# Tuning a minibinder against a formylglycine-generating enzyme family protein

The target is a formylglycine-generating enzyme family protein from Gammaproteobacteria, possibly a single domain of it: MIDRSHLLPPVFPFPWACDWGEDDFGPWVAFRIKGLRQALRWVPPGAFRGERPARAIISRGLWLADTACTQGLWQAVMGRNPSRFQGQERPVENLSWDDVQDFLQRLNDMLPGLEARLPSEAEWEHGCRAGTETAFWFGDAITTDQVNYDGNHPTGGTPKGAYRKQTVDVTALPCNAWGLYQMHGNVWEWCSDWYADDYPSDERYDPEGPGTGVRRVCRGGSWFNHAVFCRSALRSHRRPDRRGGGRGFRLARGPEAGPAEPVRSKGQEDGG

The starting binder has 71 residues: MRFFSVELRVDDLEKLTEEDIAELSDIVAENGIHFKKVEDNYMYFIVPDDLEDEDAEDMILDNVDLLLMQR

Computed backbone of the complex, before any changes:
């Protein structure tokens, strides 16, 4: 039994959207920049277990890009492609957290009202899990047909697979139940948070990390990592000026505050 | 092949055991990265010419982080 009223976007679609709809993965919206398209998936509010015993609560839904930012989209905004593994539909990589900030500024100038940002690591993990508590969205193990990782080092007790030694196209492998592609493997994904070694065990509502730090959070693992790095819960970090062929990002937008603060009545609430 | 070094945080270096370093060495060898020594707060390697410095560093540091998390 699912109460859908709180799981739906309060405002949808947007003036900046070029296309929108709903399918088996849920609501989606897309924008276009110089012919390059990015779809965003509605990620409903919810909770997951972070550090023991605390859990993270994402109190409002948000829009999360269904893929890592492609080289095509990056090039359309930035005018160049830094990536080591060339392909318009591959994730852009070999970029720093600082480069992403410049990209976001330019993108938002090109498409007023989009308000694109990096997800927090909690928002990222919430989307990655898509409601699961297993090590991966796919269960407690992954195969290289599901995830681009170093298949010589699988989850314990499972068969070896391919080691591709490069990225693949952002939709080349299966998505999760919310239509989010390759949040496990392919490239590490920058998040907005500063990384803290001693993460507060009681941080719960819409966590955004500490106010200062030295290194920014990366999530998901990459094509050169062992399976264990690709777990939903695994956290990594690098200095915000570091680049590498295994590091990209995906966009987030929201949450929406809603069009008004309605007095809660007994009427229907339609997300849409 | 070329020489390459990675700076470690002092705290990380103090936590790594000789067993951890041996395991790291085995792991990164898969990508042609060959551990040589630790001196001061640096780890030294020989890496393939076609592996970029940033990628080598990421491969090494990811596995240092993994080994420390398993403790």
């Amino acid at each position: 039994m699912i109460d859908r009223s709180h799981l739906l976007p309060p405002v949808f679609p947007f003036p900046w959207a070029c296309d929108w709809g709903e399918d088996d993965f849920g609501p989606w919206v897309a924008f276009r920049i110089k012919g390059l398209r990015q779809a965003l998936r509605w990620v409903p509010p919810g909770a997951f277990r972070g550090e023991r015993p605390a859990r993270a609560i994402i109190s409002r839904g948000l829009w999360l890009a269904d893929t890592a930012c492609t080289q095509g989209l990056w090039q359309a905004v930035m005018g160049r492609n830094p990536s080591r593994f060339q392909g318009q539909e591959r994730p852009v990589e070999n970029l720093s957290w600082d480069d992403v900030q410049d990209f976001l500024q330019r993108l938002n100038d090109m498409l007023p009202g989009l308000e694109a940002r990096l997800p927090s690591e909690a928002e990222w993990e919430h989307g990655c899990r898509a409601g699961t508590e297993t090590a991966f969205w796919f269960g407690d193990a992954i195969t290289t047909d599901q995830v681009n990782y170093d298949g010589n080092h699988p989850t314990g007790g499972t068969p070896k697979g391919a080691y591709r030694k490069q990225t693949v196209d952002v939709t080349a492998l299966p998505c999760n139940a919310w239509g989010l592609y390759q949040m496990h493997g392919n490239v590490w994904e920058w998040c907005s948070d500063w990384y803290a070694d001693d993460y507060p065990s009681d941080e719960r509502y819409d966590p955004e990390g500490p106010g200062t730090g030295v290194r920014r959070v990366c999530r998901g693992g990459s094509w050169f990592n062992h399976a264990v790095f690709c777990r939903s819960a695994l956290r990594s970090h690098r200095r915000p000026d570091r680049r590498g062929g295994g590091r990209g990002f995906r966009l987030a937008r929201g949450p929406e505050a809603g069009p008004a603060e309605p007095v809660r009545s007994k009427g229907q609430e339609d997300g849409g | 092949m070329r020489f390459f070094s990675v700076e470690l945080r002092v705290d990380d270096l103090e936590k790594l055991t000789e067993e951890d370093i041996a395991e790291l060495s085995d792991i990164v060898a898969e990508n042609g990265i060959h551990f040589k020594k630790v001196e001061d707060n640096y780890m030294y390697f020989i890496v393939p010419d076609d592996l970029e410095d940033e990628d080598a560093e990421d491969m090494i540091l990811d596995n240092v982080d993994l080994l420390l998390m398993q403790r």

The site is mostly loops, with an aromatic patch (Trp188, Trp223, Phe224, Phe229) bordered by arginines (Arg84, Arg238, Arg242, Arg247). The binder lays its acidic third helix across this surface, while its second helix reaches toward the target's His153 and Tyr163. Below, residues numbered up to 71 are the binder's, and higher numbers are the target's.

Nothing here is measured: all structures and binding effects are computational predictions. Each mutant is made from the best design so far and compared with it.

## 1. E54I

The predicted call on E54I is reduced binding. Glu54, on helix 3, forms a salt bridge with the target's Arg84 and rests against Arg242 and Arg243. Isoleucine touches Arg243 and Gly244 but cannot pair with a charge, which probably explains the loss. Glu54 stays.

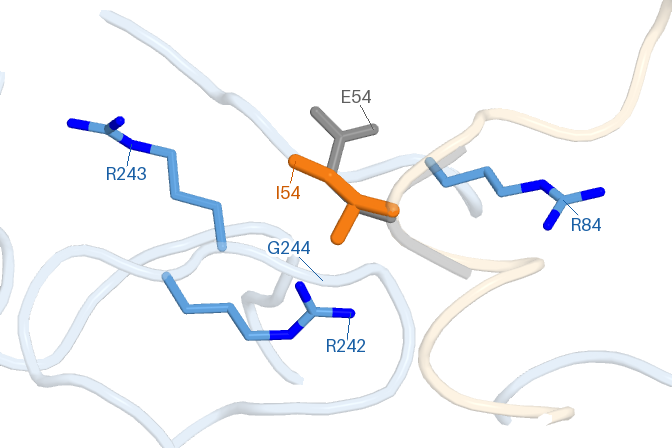
E54I beside the target's Arg84, Arg242, Arg243 and Gly244, with the old side chain gray, the new one orange and target residues blue. Only one of the repeated predictions is pictured each time, with dashes for its possible hydrogen bonds; only those that persist from model to model count as bonds in the text.

## 2. E52Y+D65Y+L66T

Compared with the best design so far, E52Y+D65Y+L66T gives much looser predicted binding. Tyr52, in a loop, only grazes Arg84. On helix 3, Tyr65 gives up the aspartate's salt bridge to Arg238, and Thr66 reaches Phe229 but not Val228, whereas leucine covers both. Any of these could contribute, and none is kept.

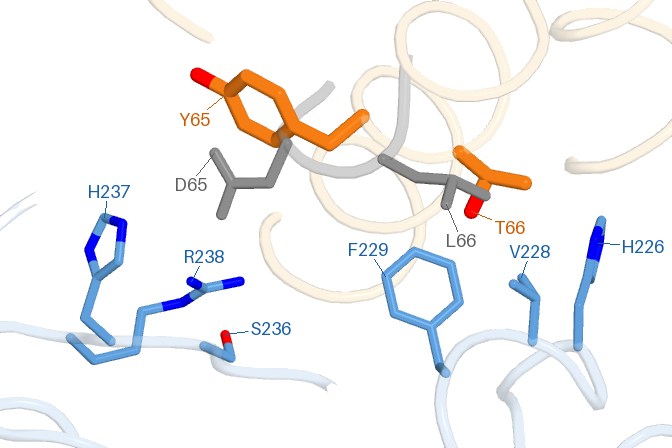
L66T and D65Y near the target's Val228, Phe229 and Arg238.

## 3. P48N+D55I+D65Q

For P48N+D55I+D65Q, the predicted effect on binding is favorable. Asp55 pairs with Arg84, while Ile55 instead lies against Trp223 and Gly245, a sensible setting for a hydrophobic side chain. Gln65 trades the Arg238 salt bridge for a hydrogen bond to the Arg235 backbone. Position 48 has no stable target contact either way, and the binder's Arg9 now reaches Arg215 and His237.

The credit cannot be divided, but giving up salt bridges is evidently not always costly. All three substitutions carry forward.

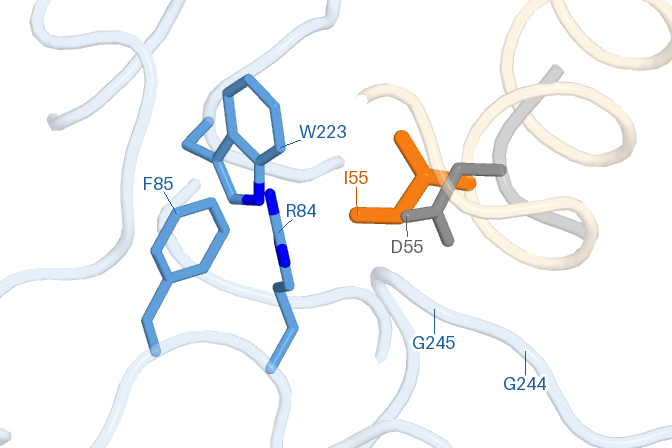
D55I with the target's Arg84, Trp223 and Gly245.

## 4. E30N+E52L+M69L

E30N+E52L+M69L is predicted to reduce binding sharply. Asn30, on helix 2, loses the glutamate's hydrogen bond to His153. Leu52 still touches Arg84 but cannot form a salt bridge, and Leu69 loses methionine's contact with Leu234. The binder also shifts, stripping contacts from Arg9, so the cause is hard to localize. The mutant is dropped.

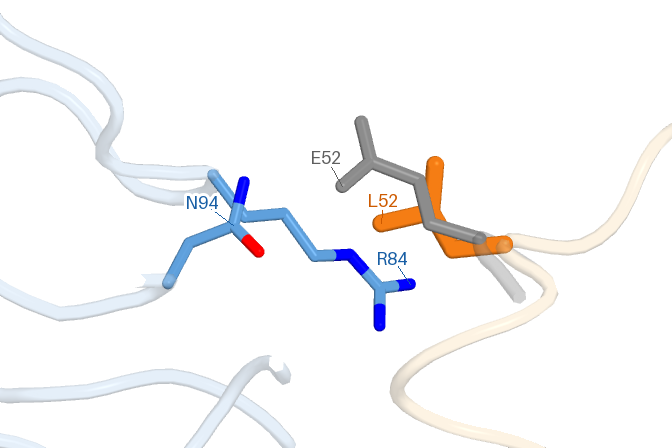
E52L beside the target's Arg84 and Asn94.

## 5. E54D

Against the best design so far, E54D produces tighter predicted binding. In this background, Glu54 merely leans on Arg243. Aspartate, one methylene shorter, pairs with Arg84, sits against Gly244 and hydrogen-bonds to the Gly245 backbone. Nearby, Ile55 gains contact with Phe224.

Since the charge is unchanged, reach is the likely explanation: the shorter side chain seems to place its carboxylate where both arginine and backbone can use it. Asp54 is kept.

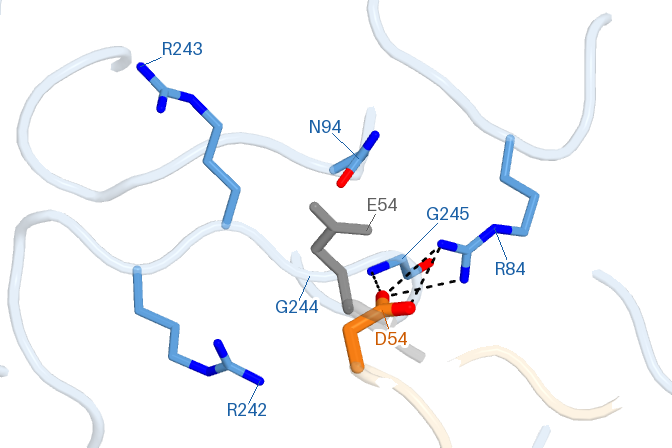
E54D among the target's Arg84, Arg243, Gly244 and Gly245.

## 6. R9E+L61Y+Q65N

The computed effect of R9E+L61Y+Q65N is unfavorable for binding. Reversing the charge at loop position 9 swaps a salt bridge with Asp197 for one with Arg215. Tyr61 rests on Arg238 just as leucine does. Asn65 loses glutamine's hydrogen bonds to His237 and the Arg235 backbone, plausibly because it is too short. None is retained.

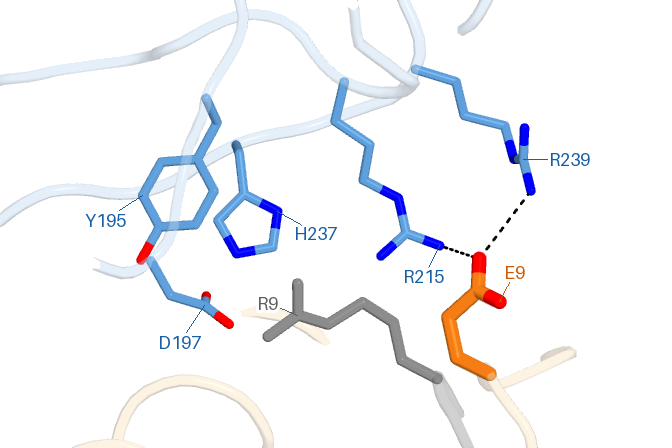
R9E near the target's Asp197, Arg215 and His237.

## 7. R9V+D54P+D62H

The prediction for R9V+D54P+D62H is greatly reduced binding. Val9 loses the Asp197 pairing, and Pro54 loses its bonds to Arg84 and Gly245. Asp62, on helix 3, sits against Trp188 and Phe229, hydrogen-bonds to Asn225, and pairs with Arg238 and Arg247. Histidine preserves much of this, but not the salt bridges. Removing both acids beside so many arginines is a likely cause, and the mutant is discarded.

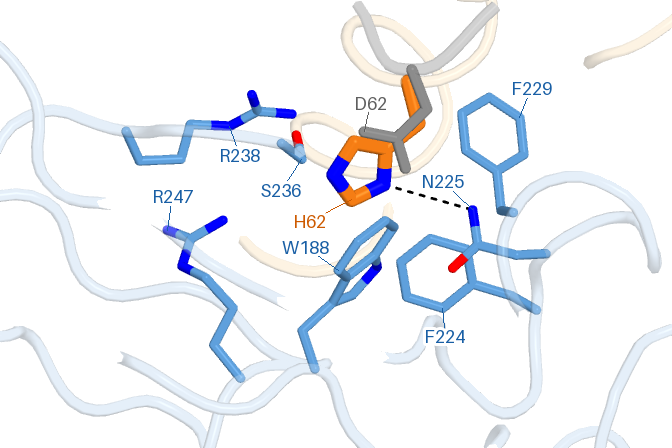
D62H with the target's Trp188, Asn225, Phe229, Arg238 and Arg247.

## 8. E30K+D54T+D62Q

Relative to the best design so far, E30K+D54T+D62Q gives far looser modelled binding. Lys30 lets go of His153. Thr54 holds the Gly245 backbone but not Arg84, and Gln62 holds Asn225 but neither arginine. The binder moves, taking Ile55 and Met59 off Phe224. Neutral hydrogen bonding appears to be a poor replacement for these charges, though the effects are mixed together. Nothing carries forward.

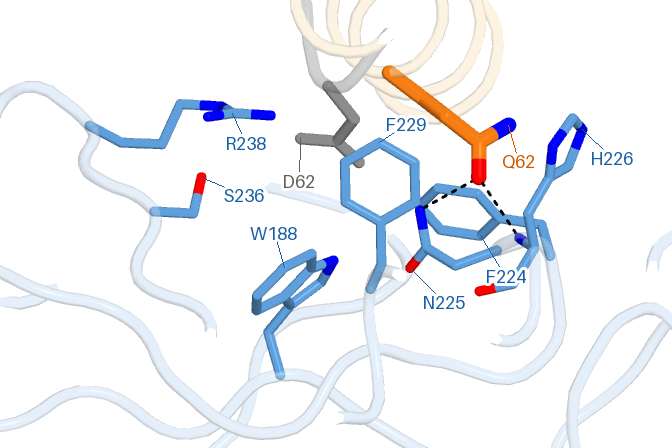
D62Q near the target's Asn225, His226, Phe229 and Arg238.

## 9. D62L

For D62L, the predicted effect on binding is strongly unfavorable. Leucine keeps the contacts with Trp188 and Phe229 but loses those with Asn225, Arg238 and Arg247. The binder's Asp58 also loses its pairing with Arg247.

This single substitution is instructive because the neighboring rings make the position look hydrophobic. Its polar partners apparently matter more, so Asp62 stays.

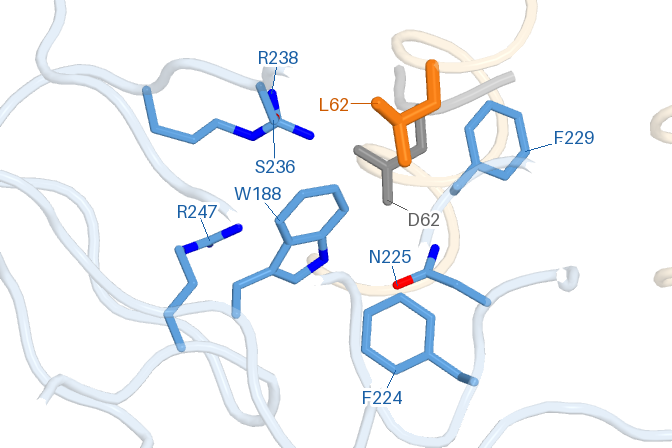
D62L among the target's Trp188, Asn225, Phe229, Arg238 and Arg247.

## 10. R9S+A22K+I60V

R9S+A22K+I60V is predicted to do essentially nothing to binding. Positions 22 and 60 make no lasting target contact before or after. Ser9 gives up arginine's contacts with Asp197, Arg215 and His237, which suggests they are dispensable, unless gains such as a Glu52 salt bridge to Arg84 compensate. The best design so far is unchanged.

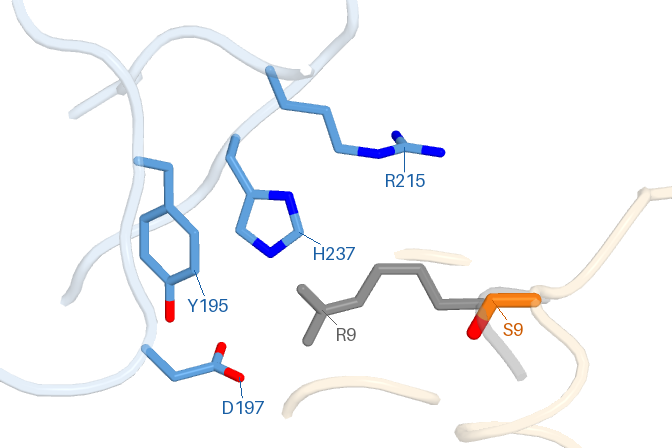
R9S with the target's Asp197, Arg215 and His237.

## 11. E52D+D58N+N63D

Compared with the best design so far, E52D+D58N+N63D yields much looser predicted binding. Asp52 gains a salt bridge to Arg84. On helix 3, Asn58 still lies on Phe224, but the aspartate's salt bridges to Arg238 and Arg247 become neutral hydrogen bonds. Asp63 loses asparagine's contact with Phe229. Net charge is unchanged, so where the acids sit probably matters more than their total. The mutant is dropped.

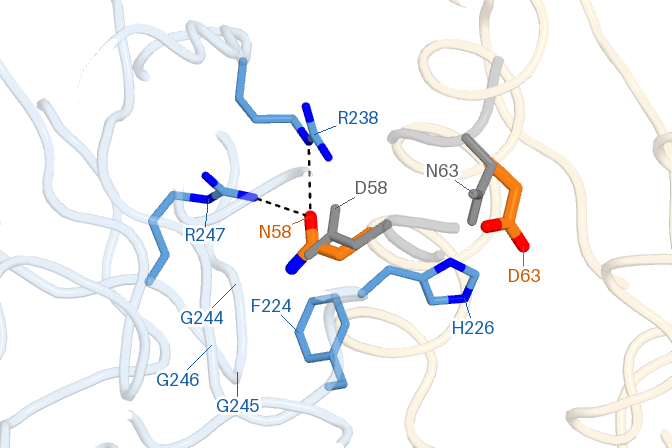
D58N and N63D near the target's Phe224, His226, Arg238 and Arg247.

## 12. I27V+E30Q+D54W

The computed effect of I27V+E30Q+D54W is very unfavorable for binding. Position 27 only brushes His226 either way, and Gln30 touches His153 without the hydrogen bond. Trp54 spreads over Arg84, Trp223, Phe224 and Gly245 but forfeits aspartate's salt bridge and backbone hydrogen bond. Broader contact does not seem to repay the lost polar interactions, and none of the substitutions is kept.

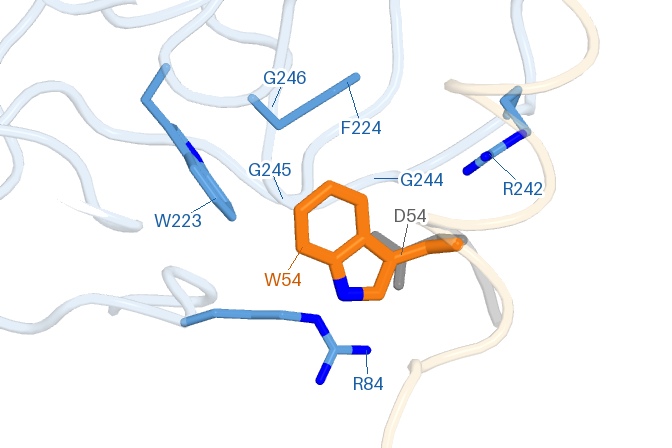
D54W against the target's Arg84, Trp223, Phe224 and Gly245.

## 13. E30S+N31Y+Q65Y

The predicted call on E30S+N31Y+Q65Y is reduced binding. Ser30 loses His153, while Tyr31 gains hydrogen bonds to Asp150 and His226 that asparagine lacks. Tyr65 bonds to Arg215 and rests on His237, replacing glutamine's bonds to His237 and the Arg235 backbone. With gains and losses on both helices, the contacts offer no clear explanation. The mutant is set aside.

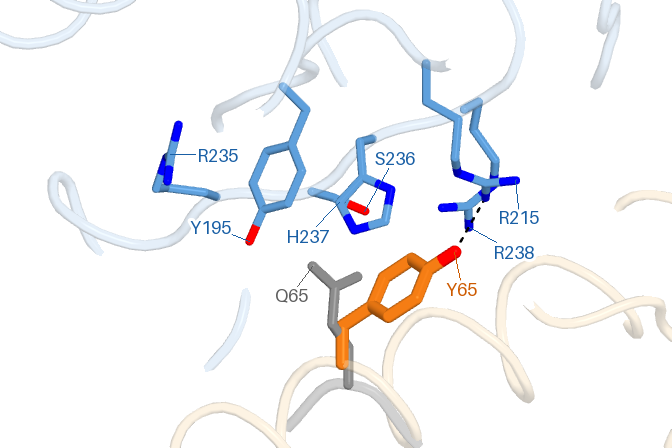
Q65Y beside the target's Arg215, Arg235 and His237.

## 14. I21V+N31S+N63W

Against the best design so far, I21V+N31S+N63W produces tighter predicted binding. Neither Val21 nor Ser31 holds a target contact, and the residues they replace have little or none. Asn63 touches Phe229, whereas Trp63 covers both Phe229 and His226, a pair of rings well suited to a broad indole. Gln65 also gains a hydrogen bond to Ser236. Tryptophan is the plausible contributor, though no mutant tests it alone. All three carry forward.

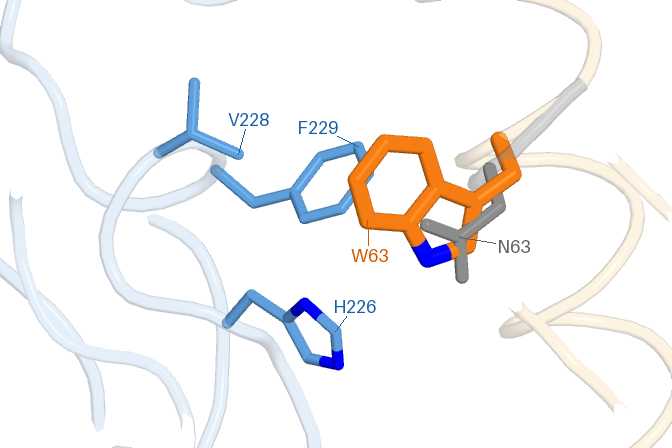
N63W with the target's His226, Val228 and Phe229.

## 15. D58L+M59W+L66V

For D58L+M59W+L66V, the predicted effect on binding is severely unfavorable. Beforehand, Asp58 pairs with Arg238, Arg242 and Arg247, Met59 lies on Phe224, and Leu66 covers Val228 and Phe229. The mutant cannot be placed reliably on the target, so its contacts are unknown. Lost charge, crowding at 59 and shorter reach at 66 are all possible causes. It is discarded.

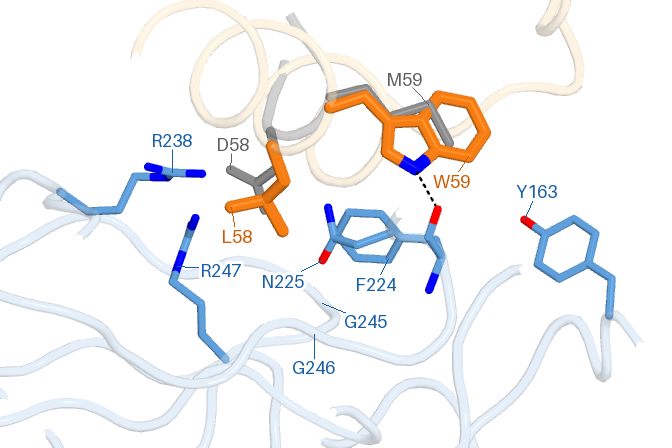
D58L and M59W near the target's Phe224, Arg238 and Arg247.

## 16. D54H+L61W+Q65Y

D54H+L61W+Q65Y is predicted to reduce binding greatly. His54 hydrogen-bonds to Arg84 and the Gly245 backbone but lacks aspartate's negative charge. Trp61 finds no partner beyond Arg238, which leucine already touches. Tyr65 reaches Arg215 but loses glutamine's bonds to Ser236 and His237. The result fits the apparent preferences at 54 and 65 without isolating either, and nothing is kept.

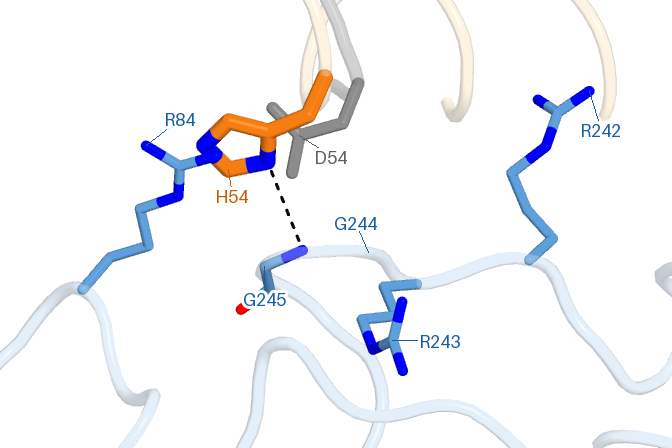
D54H beside the target's Arg84, Gly244 and Gly245.

## The resulting design

The overall best is mutant 14, which carries I21V+N31S+P48N+E54D+D55I+N63W+D65Q. It has a confidently modelled interface and is predicted to bind far better than the starting design.

Its sequence is: MRFFSVELRVDDLEKLTEEDVAELSDIVAESGIHFKKVEDNYMYFIVNDDLEDDIAEDMILDWVQLLLMQR

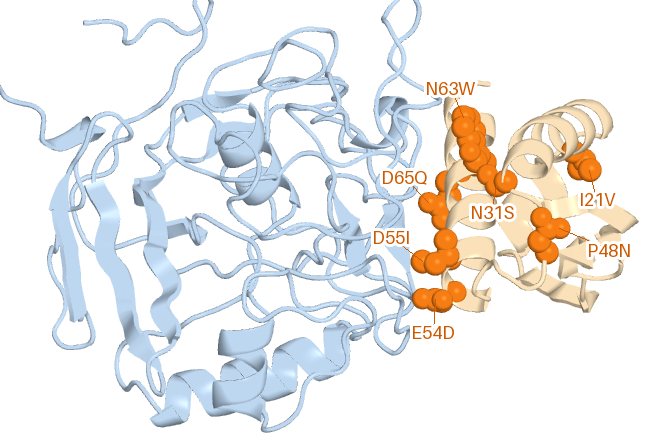
The final complex, with the target pale blue, the binder pale orange and side chains that differ from the start as orange spheres.

## What this target wants from a binder

The predictions favor a third helix with well-placed acids: Asp54 for the target's Arg84 and Gly245 backbone, Asp58 for Arg238, Arg242 and Arg247, and Asp62 for Arg238 and Asn225. Single substitutions support the choices at 54 and 62, while the case for 58 rests on combined ones.

Alongside the acids, the favored design covers the target's aromatic patch with Ile55, Met59, Trp63 and Leu66, and uses Gln65 to hydrogen-bond to Ser236 and His237. Every mutant that replaces Glu30 fares worse, though always with other changes, and Arg9 looks more negotiable.

The predictions argue against neutralizing 54, 58 or 62, even with side chains that pack well or keep some hydrogen bonds. More tentatively, they disfavor tyrosine at 65 and smaller residues at 66. Added bulk looks most promising where it meets the target's rings without displacing an acid.